Side-chain swaps in an antibody Fv against a RelE/ParE family toxin

Our target is a type II toxin-antitoxin system RelE/ParE family toxin: MAYYVEWSPRARQVLRSMEKDLAERIASKVMDIQFAPYHFVEKLIGENAWRMRVGDYRVILDINEPEKKIEVLELGHRKNIYKK

The starting Fv, with heavy and light chains each numbered sequentially: VH: QVQLVQSGGEVKKPGASVKVSCKASGYNFGSNIMSWVRQAPGQGLEWMGWIHLETGYTNYEQKFQGRVTMTTDTSTGTAYMELRSLTSDDTAVYYCARRGLGRRGKTSLNASGVWGQGTTVTVSS VL: DIQLTQSPDSLAVSLGERATINCKSSQSLDYPFLEFDPLAWYQQKPGQPPKLLIYWASRRASGVPDRFSGSGSGTDFTLTISSLQAEDVAVYYCQQIFSPLFTFGGGTKVDIK

Computed backbone of the complex, before any changes:
């Protein structure tokens, strides 16, 4: 069964604020996880979440294996992604 | 620049298997997928499945599940597609195709920009 | 699975005139917050493999003449050849990459009238 990707409102907002070519690159790379979901990501210790790196950017994901659903929770520059 | 060269055409009897090779010149092990696409005489393009070249993960179209095996040999830059239990309905040209790398090495192309020349497989009694 | 329906199955267009090919998806390929739909167009001439023309619904691949353009979103997509040339006689296919189970349209044959 194939995985599908959903984007949280927060991640969508960040993507919309980016320069167009960068947003395309990040979105394209995130969609690639459908092909090999666990190859591109690393599990965050102590979290029910995963991280993907795209250049200087970090993508925080949830992977619901029973439903084959990947949700993009957060997206941001590596300097800013964990500052909340 | 990536070029895909496929193995030569084959004639098979029903019930046999065929294994088609696809060798990449300038092969890049970065995150990329290889699709296998076939085309029966006078018909359109039919996607069979893909393999992720770095990890070996595969995804097959439902009608080929159980009959197809796609593999890669990273040491030679060669992908393989094996189709088993052939029938006359499997007579087709078989293509390998990769996503084209975008300018500056980006994967901005989400479609197959690099195609092999095709391998004709004829299944006849 | 996502089905793609192309129309017409074939068309004949006078040299220098516009050719219009449609591709309709059984479900939306649109991400409402993104400006790009994962739909591609390919050209295939007799005895040759397909050649990528358009990706992300509207972006031309490298080396593709500007007379080729793609448009549309959601479920309805169009490939336009603004001024048909002799070398454009071919079969044209759309392909969706929205789902990991890729699919092609049935193809549209373009001939010179």
């Amino acid at each position: 069964m194939a995985y599908y990707v959903e984007w949280s409102p927060r991640a969508r907002q960040v993507l919309r604020s980016m320069e167009k070519d960068l947003a395309e690159r990040i979105a394209s790379k995130v969609m690639d996880i459908q092909f090999a979901p666990y190859h591109f990501v690393e599990k965050l210790i102590g979290e029910n979440a995963w991280r993907m790196r795209v250049g200087d950017y970090r993508v925080i994901l949830d992977i619901n294996e029973p439903e084959k659903k990947i949700e993009v929770l957060e997206l941001g520059h590596r300097k800013n992604i964990y500052k909340k | 620049q990536v070029q895909l060269v496929q193995s030569g055409g084959e004639v098979k009897k029903p019930g046999a298997s065929v294994k088609v090779s696809c060798k990449a010149s300038g092969y890049n092990f970065g995150s990329n997928i290889m699709s296998w696409v076939r085309q029966a005489p006078g018909q359109g393009l039919e996607w069979m499945g893909w393999i992720h070249l770095e990890t070996g993960y595969t995804n097959y179209e439902q009608k080929f599940q159980g009959r197809v095996t796609m593999t890669t040999d990273t040491s030679t830059g060669t992908a393989y597609m094996e189709l088993r239990s052939l029938t006359s309905d499997d007579t087709a040209v078989y293509y390998c195709a990769r996503r084209g790398l975008g300018r500056r090495g980006k994967t901005s192309l989400n479609a197959s920009g690099v195609w092999g020349q095709g391998t004709t497989v004829t299944v006849s009694s | 699975d996502i089905q793609l329906t192309q129309s017409p199955d074939s068309l004949a267009v006078s040299l220098g005139e516009r050719a219009t090919i449609n591709c309709k998806s059984s479900q939306s390929l649109d991400y409402p917050f993104l400006e790009f739909d994962p739909l591609a167009w390919y050209q295939q001439k007799p005895g040759q493999p397909p050649k990528l023309l358009i990706y992300w619904a509207s972006r031309r691949a490298s080396g593709v003449p500007d007379r080729f353009s793609g448009s549309g979103s959601g479920t309805d997509f169009t490939l336009t050849i603004s001024s048909l040339q002799a070398e454009d006689v071919a079969v044209y296919y759309c392909q969706q990459i929205f789902s990991p189970l890729f699919t092609f349209g049935g193809g549209t044959k373009v001939d010179i009238k």

Every structure and binding effect here is computed, and only experiments could confirm them.

Step 1. We begin with heavy T55E, heavy R99Q and light Y31W. Heavy Thr55 touches target His39, heavy Arg99 forms a salt bridge with target Asp32, and light Tyr31 rests on target Met31. It would seem that these swaps leave predicted affinity lower. No reliable binding mode emerges, so we cannot single out a cause, and we keep the starting design as the parent sequence.

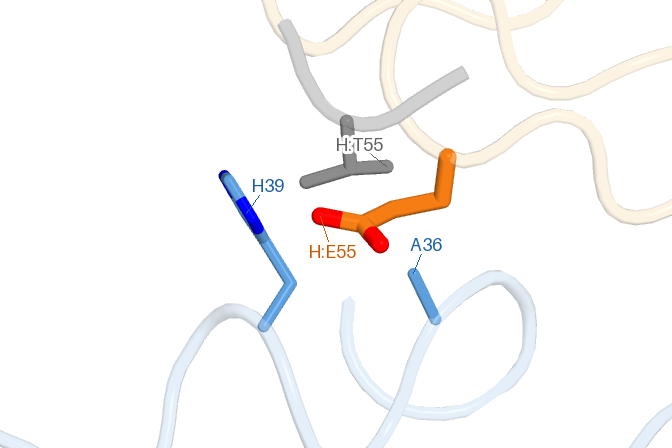
Heavy T55E near target Ala36 and His39, with the old side chain gray, the new one orange and target residues blue. Throughout, dashed lines are the polar contacts of just the one model drawn; the text goes by what most predictions agree on, which may be fewer bonds.

Step 2. Now take heavy S108T, light Y31N and light P100Y. Heavy Ser108 has no lasting contact, light Tyr31 meets target Met31, and light Pro100 lies against target Ala2 and Gln34. Computed affinity stands below that of the parent sequence. Again the placement is uncertain. Both steps so far remove Tyr31, which suggests, without proving, that it matters.

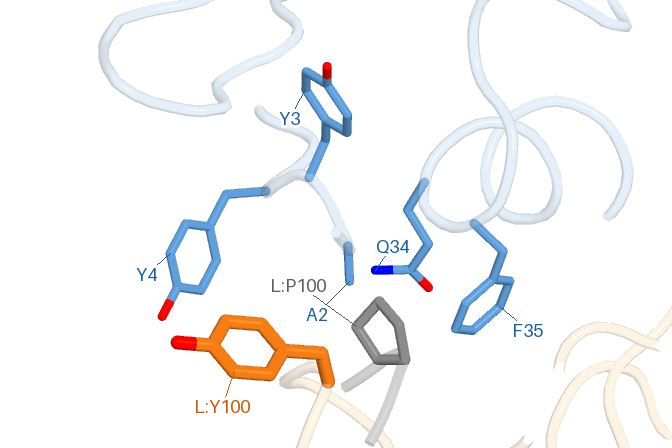
Light P100Y with target Ala2, Tyr3, Tyr4, Gln34 and Phe35.

Step 3. Next come heavy H52V and R99G, with light F33L and I97L. Heavy His52 touches target Ala36 and Phe40, and heavy Arg99 pairs with Asp32. Light Phe33 covers target Trp7, Arg12, Leu15 and Arg16, while light Ile97 has no regular partner. Versus the parent sequence, this variant is predicted to bind worse. Three contacting side chains shrink at once, perhaps too much, though there is no dependable structure to check.

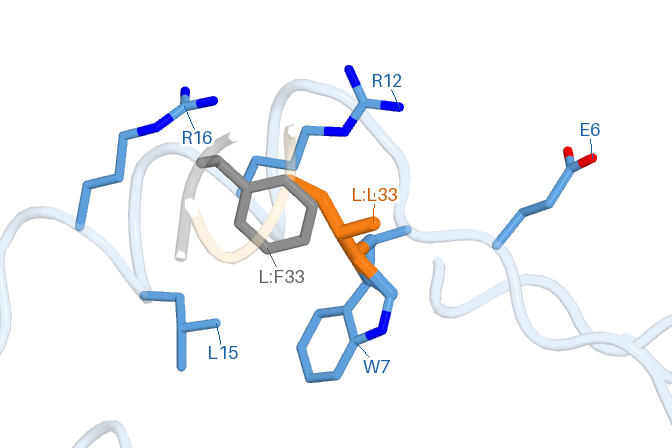
Light F33L with target Trp7, Arg12, Leu15 and Arg16.

Step 4. We try heavy T55Y and T107L, with light F36W and W56P. Heavy Thr55 touches target His39, and heavy Thr107 grazes Ser28, Lys29 and Asp32. Light Phe36 lies on target Glu24 and Ala27, and light Trp56 hydrogen-bonds to Glu24 and touches Ser28. The prediction: essentially no change in binding. The antibody shifts, Tyr55 spreads across target Ala36, His39 and Phe40, and Pro56 loses contact. Gains and losses probably cancel, and the parent sequence stays.

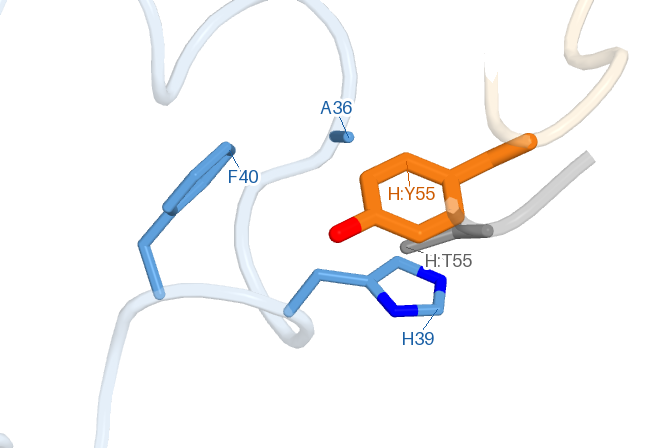
Heavy T55Y with target Ala36, His39 and Phe40.

Step 5. Here we make heavy H52F and N110R, with light P38I and I97S. Only heavy His52 has steady contacts, with target Ala36 and Phe40. Relative to the parent sequence, these swaps strengthen the modelled association. Phe52 adds target His39, and heavy Arg110 hydrogen-bonds to target Gln34 and the Met31 backbone while leaning on Phe35. A nonpolar ring plausibly suits the aromatic patch, and arginine offers both reach and hydrogen-bond donors. All four swaps go forward.

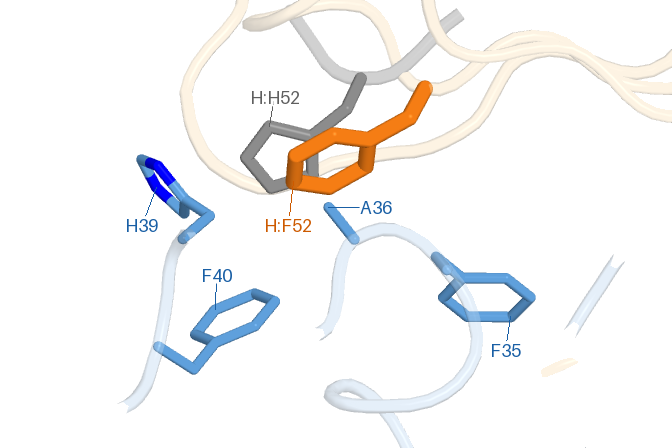
Heavy H52F with target Phe35, Ala36, His39 and Phe40.

Step 6. Consider heavy S31K and K106H, with light Y31N and F33H. Heavy Ser31 touches target Phe40, and heavy Lys106 touches Arg25. Light Tyr31 rests on target Met31, and light Phe33 on Trp7, Arg12 and Leu15. Following these swaps, the complex is predicted to be less stable. His106 keeps its partner, but heavy Lys31 and light Asn31 disengage, and His33 loses Leu15. Reduced packing may be the cost.

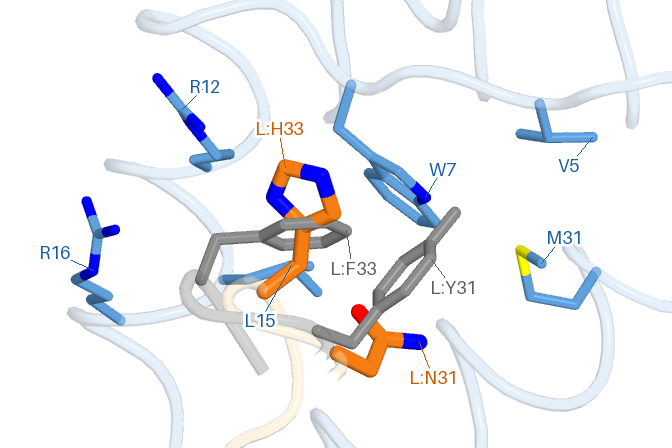
Light F33H and Y31N with target Trp7, Arg12, Leu15 and Met31.

Step 7. We turn to heavy R99K and R110Y, with light Y31T and F36Y. The two heavy arginines hold target Asp32, Met31, Gln34 and Phe35 between them, while light Tyr31 touches Met31 and light Phe36 touches Glu24. Predicted affinity appears to end up far lower. No trustworthy arrangement is found. Tyrosine probably cannot reproduce the hydrogen bonds of Arg110, but that swap is only one of four.

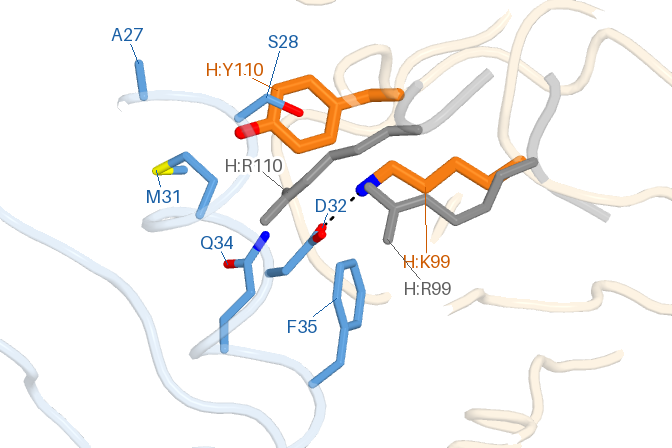
Heavy R110Y and R99K with target Met31, Asp32, Gln34 and Phe35.

Step 8. Next are heavy I33V and N59R, with light F33W and F36W. Heavy Ile33 sits on target Phe35, and heavy Asn59 brushes Ala2. Light Phe33 meets target Trp7, Arg12 and Leu15, and light Phe36 meets Glu24. Expected affinity falls below that of the parent sequence. Arg59 reaches target Met1 and Trp36 adds Ala27 and Ser28, yet Trp33 loses Leu15 and heavy Phe52 loses His39. The extra bulk may disturb the fit.

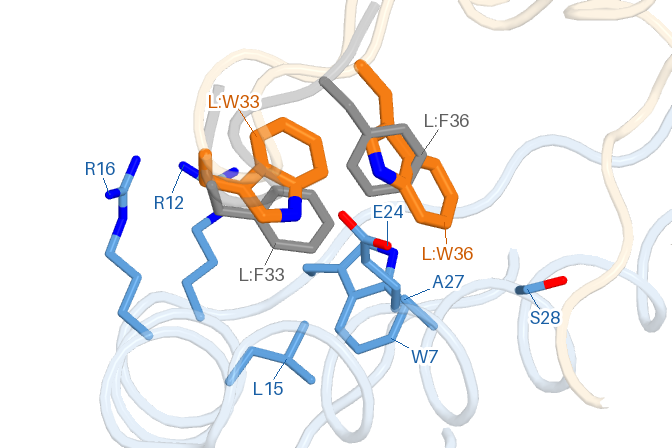
Light F33W and F36W with target Trp7, Arg12, Leu15, Glu24, Ala27 and Ser28.

Step 9. Now we have heavy Y57N and G102S, with light F33P. Heavy Tyr57 skims target Phe35, heavy Gly102 has no steady partner, and light Phe33 still covers Trp7, Arg12 and Leu15. Against the parent sequence, this variant binds better in the prediction. Pro33 keeps only Trp7, and the other new residues contribute little directly, but heavy Arg110 gains a salt bridge to target Asp32. Proline may steady its loop, though the contacts leave the gain largely unexplained. We carry all three forward.

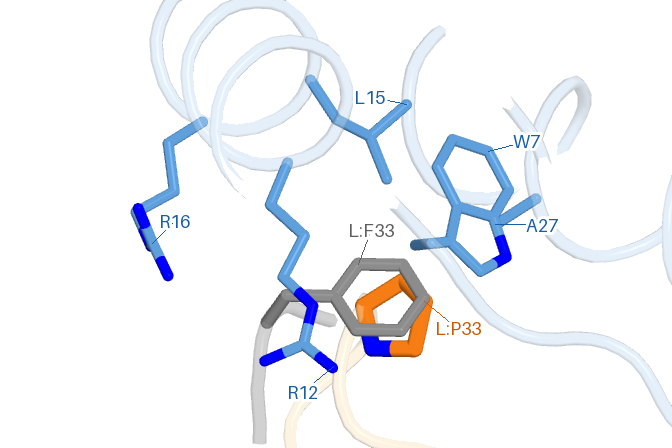
Light F33P with target Trp7, Arg12, Leu15 and Arg16.

Step 10. Take heavy R99M, R103S and T107P, with light F36K. Heavy Arg99 pairs with target Asp32, heavy Arg103 has no lasting contact, and heavy Thr107 touches Arg25. Light Phe36 only grazes target Glu24. The computed result: a better binder. Met99 settles on target Phe35, joined by heavy Leu101, and heavy Ser102 hydrogen-bonds to the Ser28 backbone. This closer fit seems to outweigh several lost salt bridges and the like charges of light Lys36 and target Lys20. These four join the parent sequence.

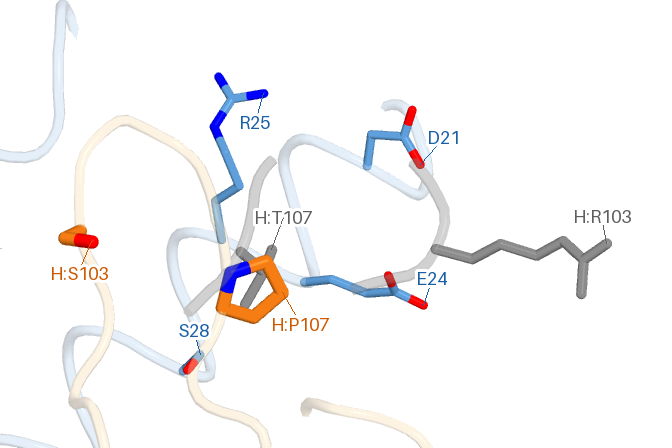
Heavy T107P and R103S with target Asp21, Glu24, Arg25 and Ser28.

Step 11. We try heavy F52H and S102G, with light P33H and F98L. Heavy Phe52 spans target Ala36, His39 and Phe40, and heavy Ser102 hydrogen-bonds to Ser28 and Asp32. Light Pro33 touches target Trp7, while light Phe98 lies on Met31 and bonds through its backbone to Gln34. These swaps greatly weaken the predicted association. His52 retains only Ala36, Gly102 only a backbone bond to Asp32, and Leu98 only Met31. New hydrogen bonds from His33 to target Arg12 and Arg16 apparently cannot compensate.

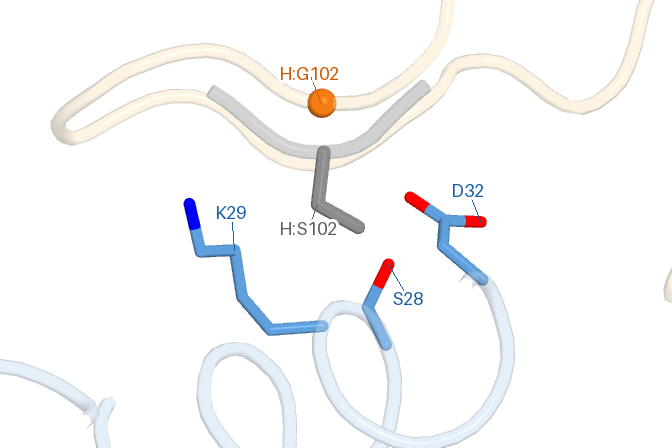
Heavy S102G with target Ser28, Lys29 and Asp32.

Step 12. Here the swaps are heavy I33T, light D30F and light F98L. Heavy Ile33 touches target Phe35, light Asp30 has no regular partner, and light Phe98 engages Met31 and Gln34. Afterwards, the modelled complex is less stable. Thr33 still reaches Phe35 and Phe30 finds no partner, while Leu98 leaves Met31 and just brushes Gln34. Leucine may be a poor substitute for a broad ring against methionine.

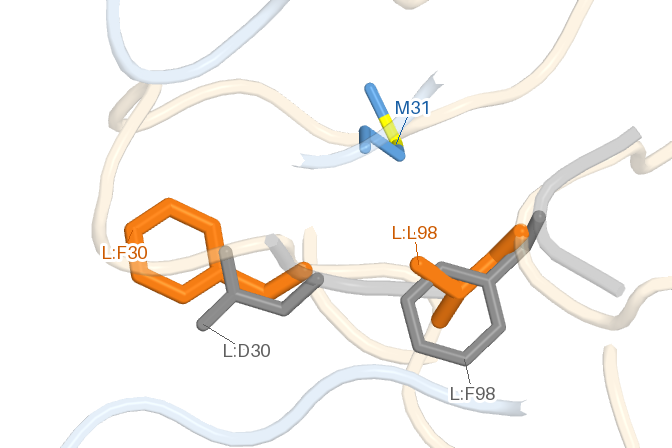
Light F98L and D30F with target Met31.

Step 13. Next come heavy M34I, light E35D and light S99T. Heavy Met34 makes no steady contact, light Glu35 skims target Arg16, and light Ser99 skims Ala2. It would seem that predicted affinity remains about where it was. Ile34 and Asp35 have no lasting partners, and Thr99 grazes target Gln34. Conservative changes at the margins probably matter little, and we keep the parent sequence.

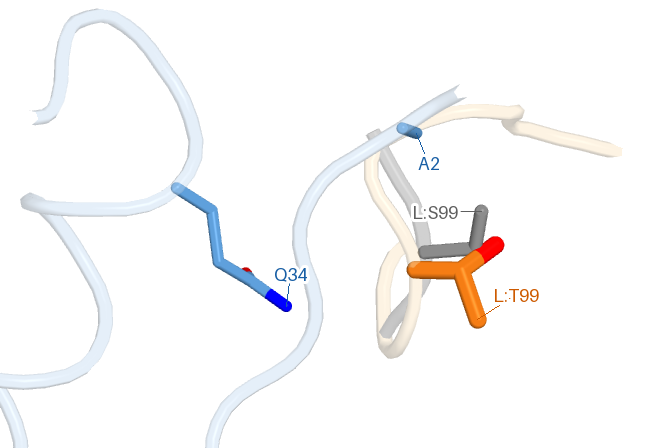
Light S99T with target Ala2 and Gln34.

Step 14. Now heavy I33T and light F98L are paired with light D37N. Ile33 rests on target Phe35, Phe98 engages Met31 and Gln34, and Asp37 has no steady contact. Computed affinity stands below that of the parent sequence. Thr33 keeps Phe35, Leu98 again leaves Met31, and light Pro100 loses Gln34. The repeat of step 12 points to the two shared swaps, without separating them.

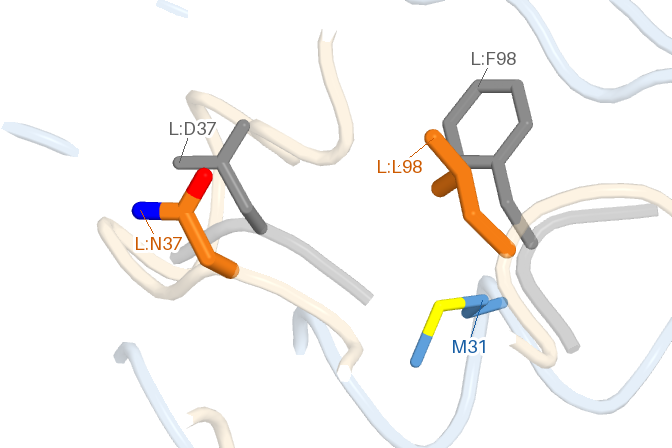
Light F98L and D37N with target Met31.

Step 15. Consider heavy I33N and T55F, with light F102Y. Heavy Ile33 and light Phe102 both press on target Phe35, and heavy Thr55 touches His39. Versus the parent sequence, this variant is expected to bind far worse. Tyr102 holds on to Phe35, but Asn33 hardly reaches it. Phe55 covers target Ala36, His39 and Phe40, while heavy Phe52 loses the first two and heavy Glu54 loses its His39 hydrogen bond. Polarity beside Phe35 and competition between neighboring rings may both contribute.

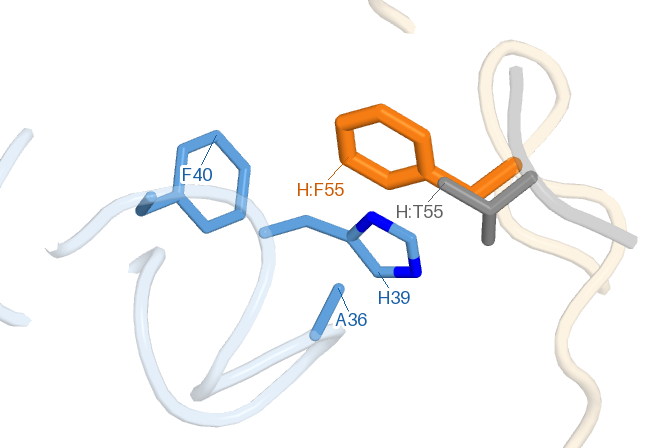
Heavy T55F with target Ala36, His39 and Phe40.

Step 16. We make light Y31F, P33Y and P100Y. Tyr31 lies on target Ala27 and Met31, hydrogen-bonding to Trp7 and the Ala27 backbone. Pro33 touches target Trp7, and Pro100 touches Ala2 and Gln34. The prediction: a worse binder. Phe31 still packs but, lacking the hydroxyl, loses both hydrogen bonds. Tyr33 adds target Arg12, and Tyr100 trades Gln34 for Tyr4. The missing hydroxyl is a plausible cause, as is losing two loop-stiffening prolines.

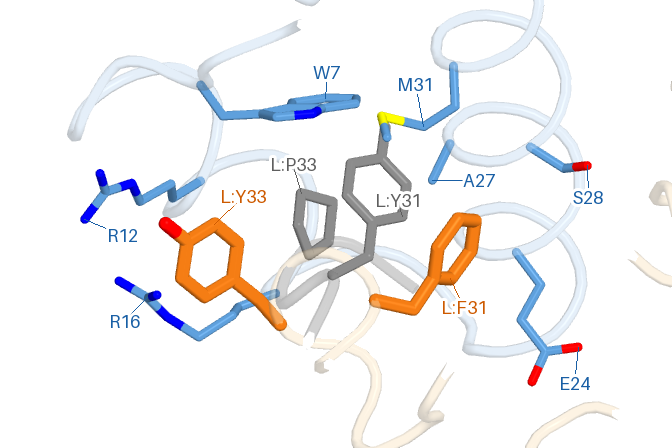
Light Y31F and P33Y with target Trp7, Arg12, Ala27 and Met31.

The best design overall combines the swaps of steps 5, 9 and 10, and is predicted to bind far better than the start, with a confidently modelled interface: VH: QVQLVQSGGEVKKPGASVKVSCKASGYNFGSNIMSWVRQAPGQGLEWMGWIFLETGNTNYEQKFQGRVTMTTDTSTGTAYMELRSLTSDDTAVYYCARMGLSSRGKPSLRASGVWGQGTTVTVSS VL: DIQLTQSPDSLAVSLGERATINCKSSQSLDYPPLEKDILAWYQQKPGQPPKLLIYWASRRASGVPDRFSGSGSGTDFTLTISSLQAEDVAVYYCQQSFSPLFTFGGGTKVDIK

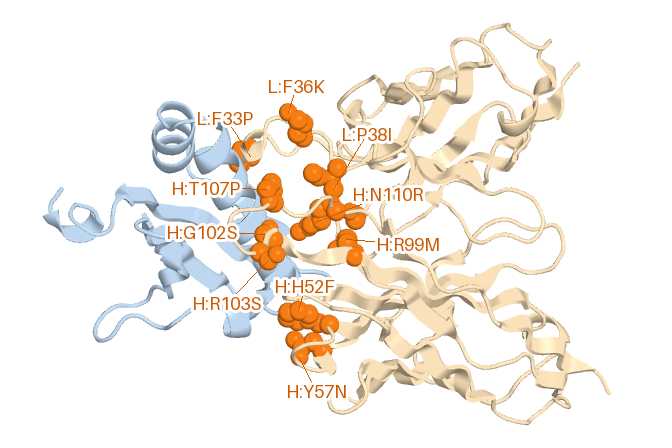
The final complex, with the target pale blue, the binder pale orange and side chains that differ from the start as orange spheres.

So what does this target want? The predictions favor a largely nonpolar surround for target Phe35, supplied by heavy Ile33, Trp50, Met99 and Leu101 and light Phe102. Beside it, they favor an aromatic ring at heavy 52 against target Ala36, His39 and Phe40, with heavy Glu54 hydrogen-bonding to His39.

Along the target stretch from Ala27 to Gln34, they favor packing combined with hydrogen bonds: a small hydroxyl side chain at heavy 102, a long arginine at heavy 110, tyrosine at light 31 and phenylalanine at light 98. Compact prolines at light 33 and 100 suit target Trp7 and Ala2. A salt bridge to target Asp32 appears dispensable when the surrounding fit is good.

Since swaps always come in groups, these preferences remain inferences. The predictions argue against polar residues at heavy 33, a second ring crowding heavy Phe52, returning a ring to light 33, and replacing light Tyr31 or Phe98.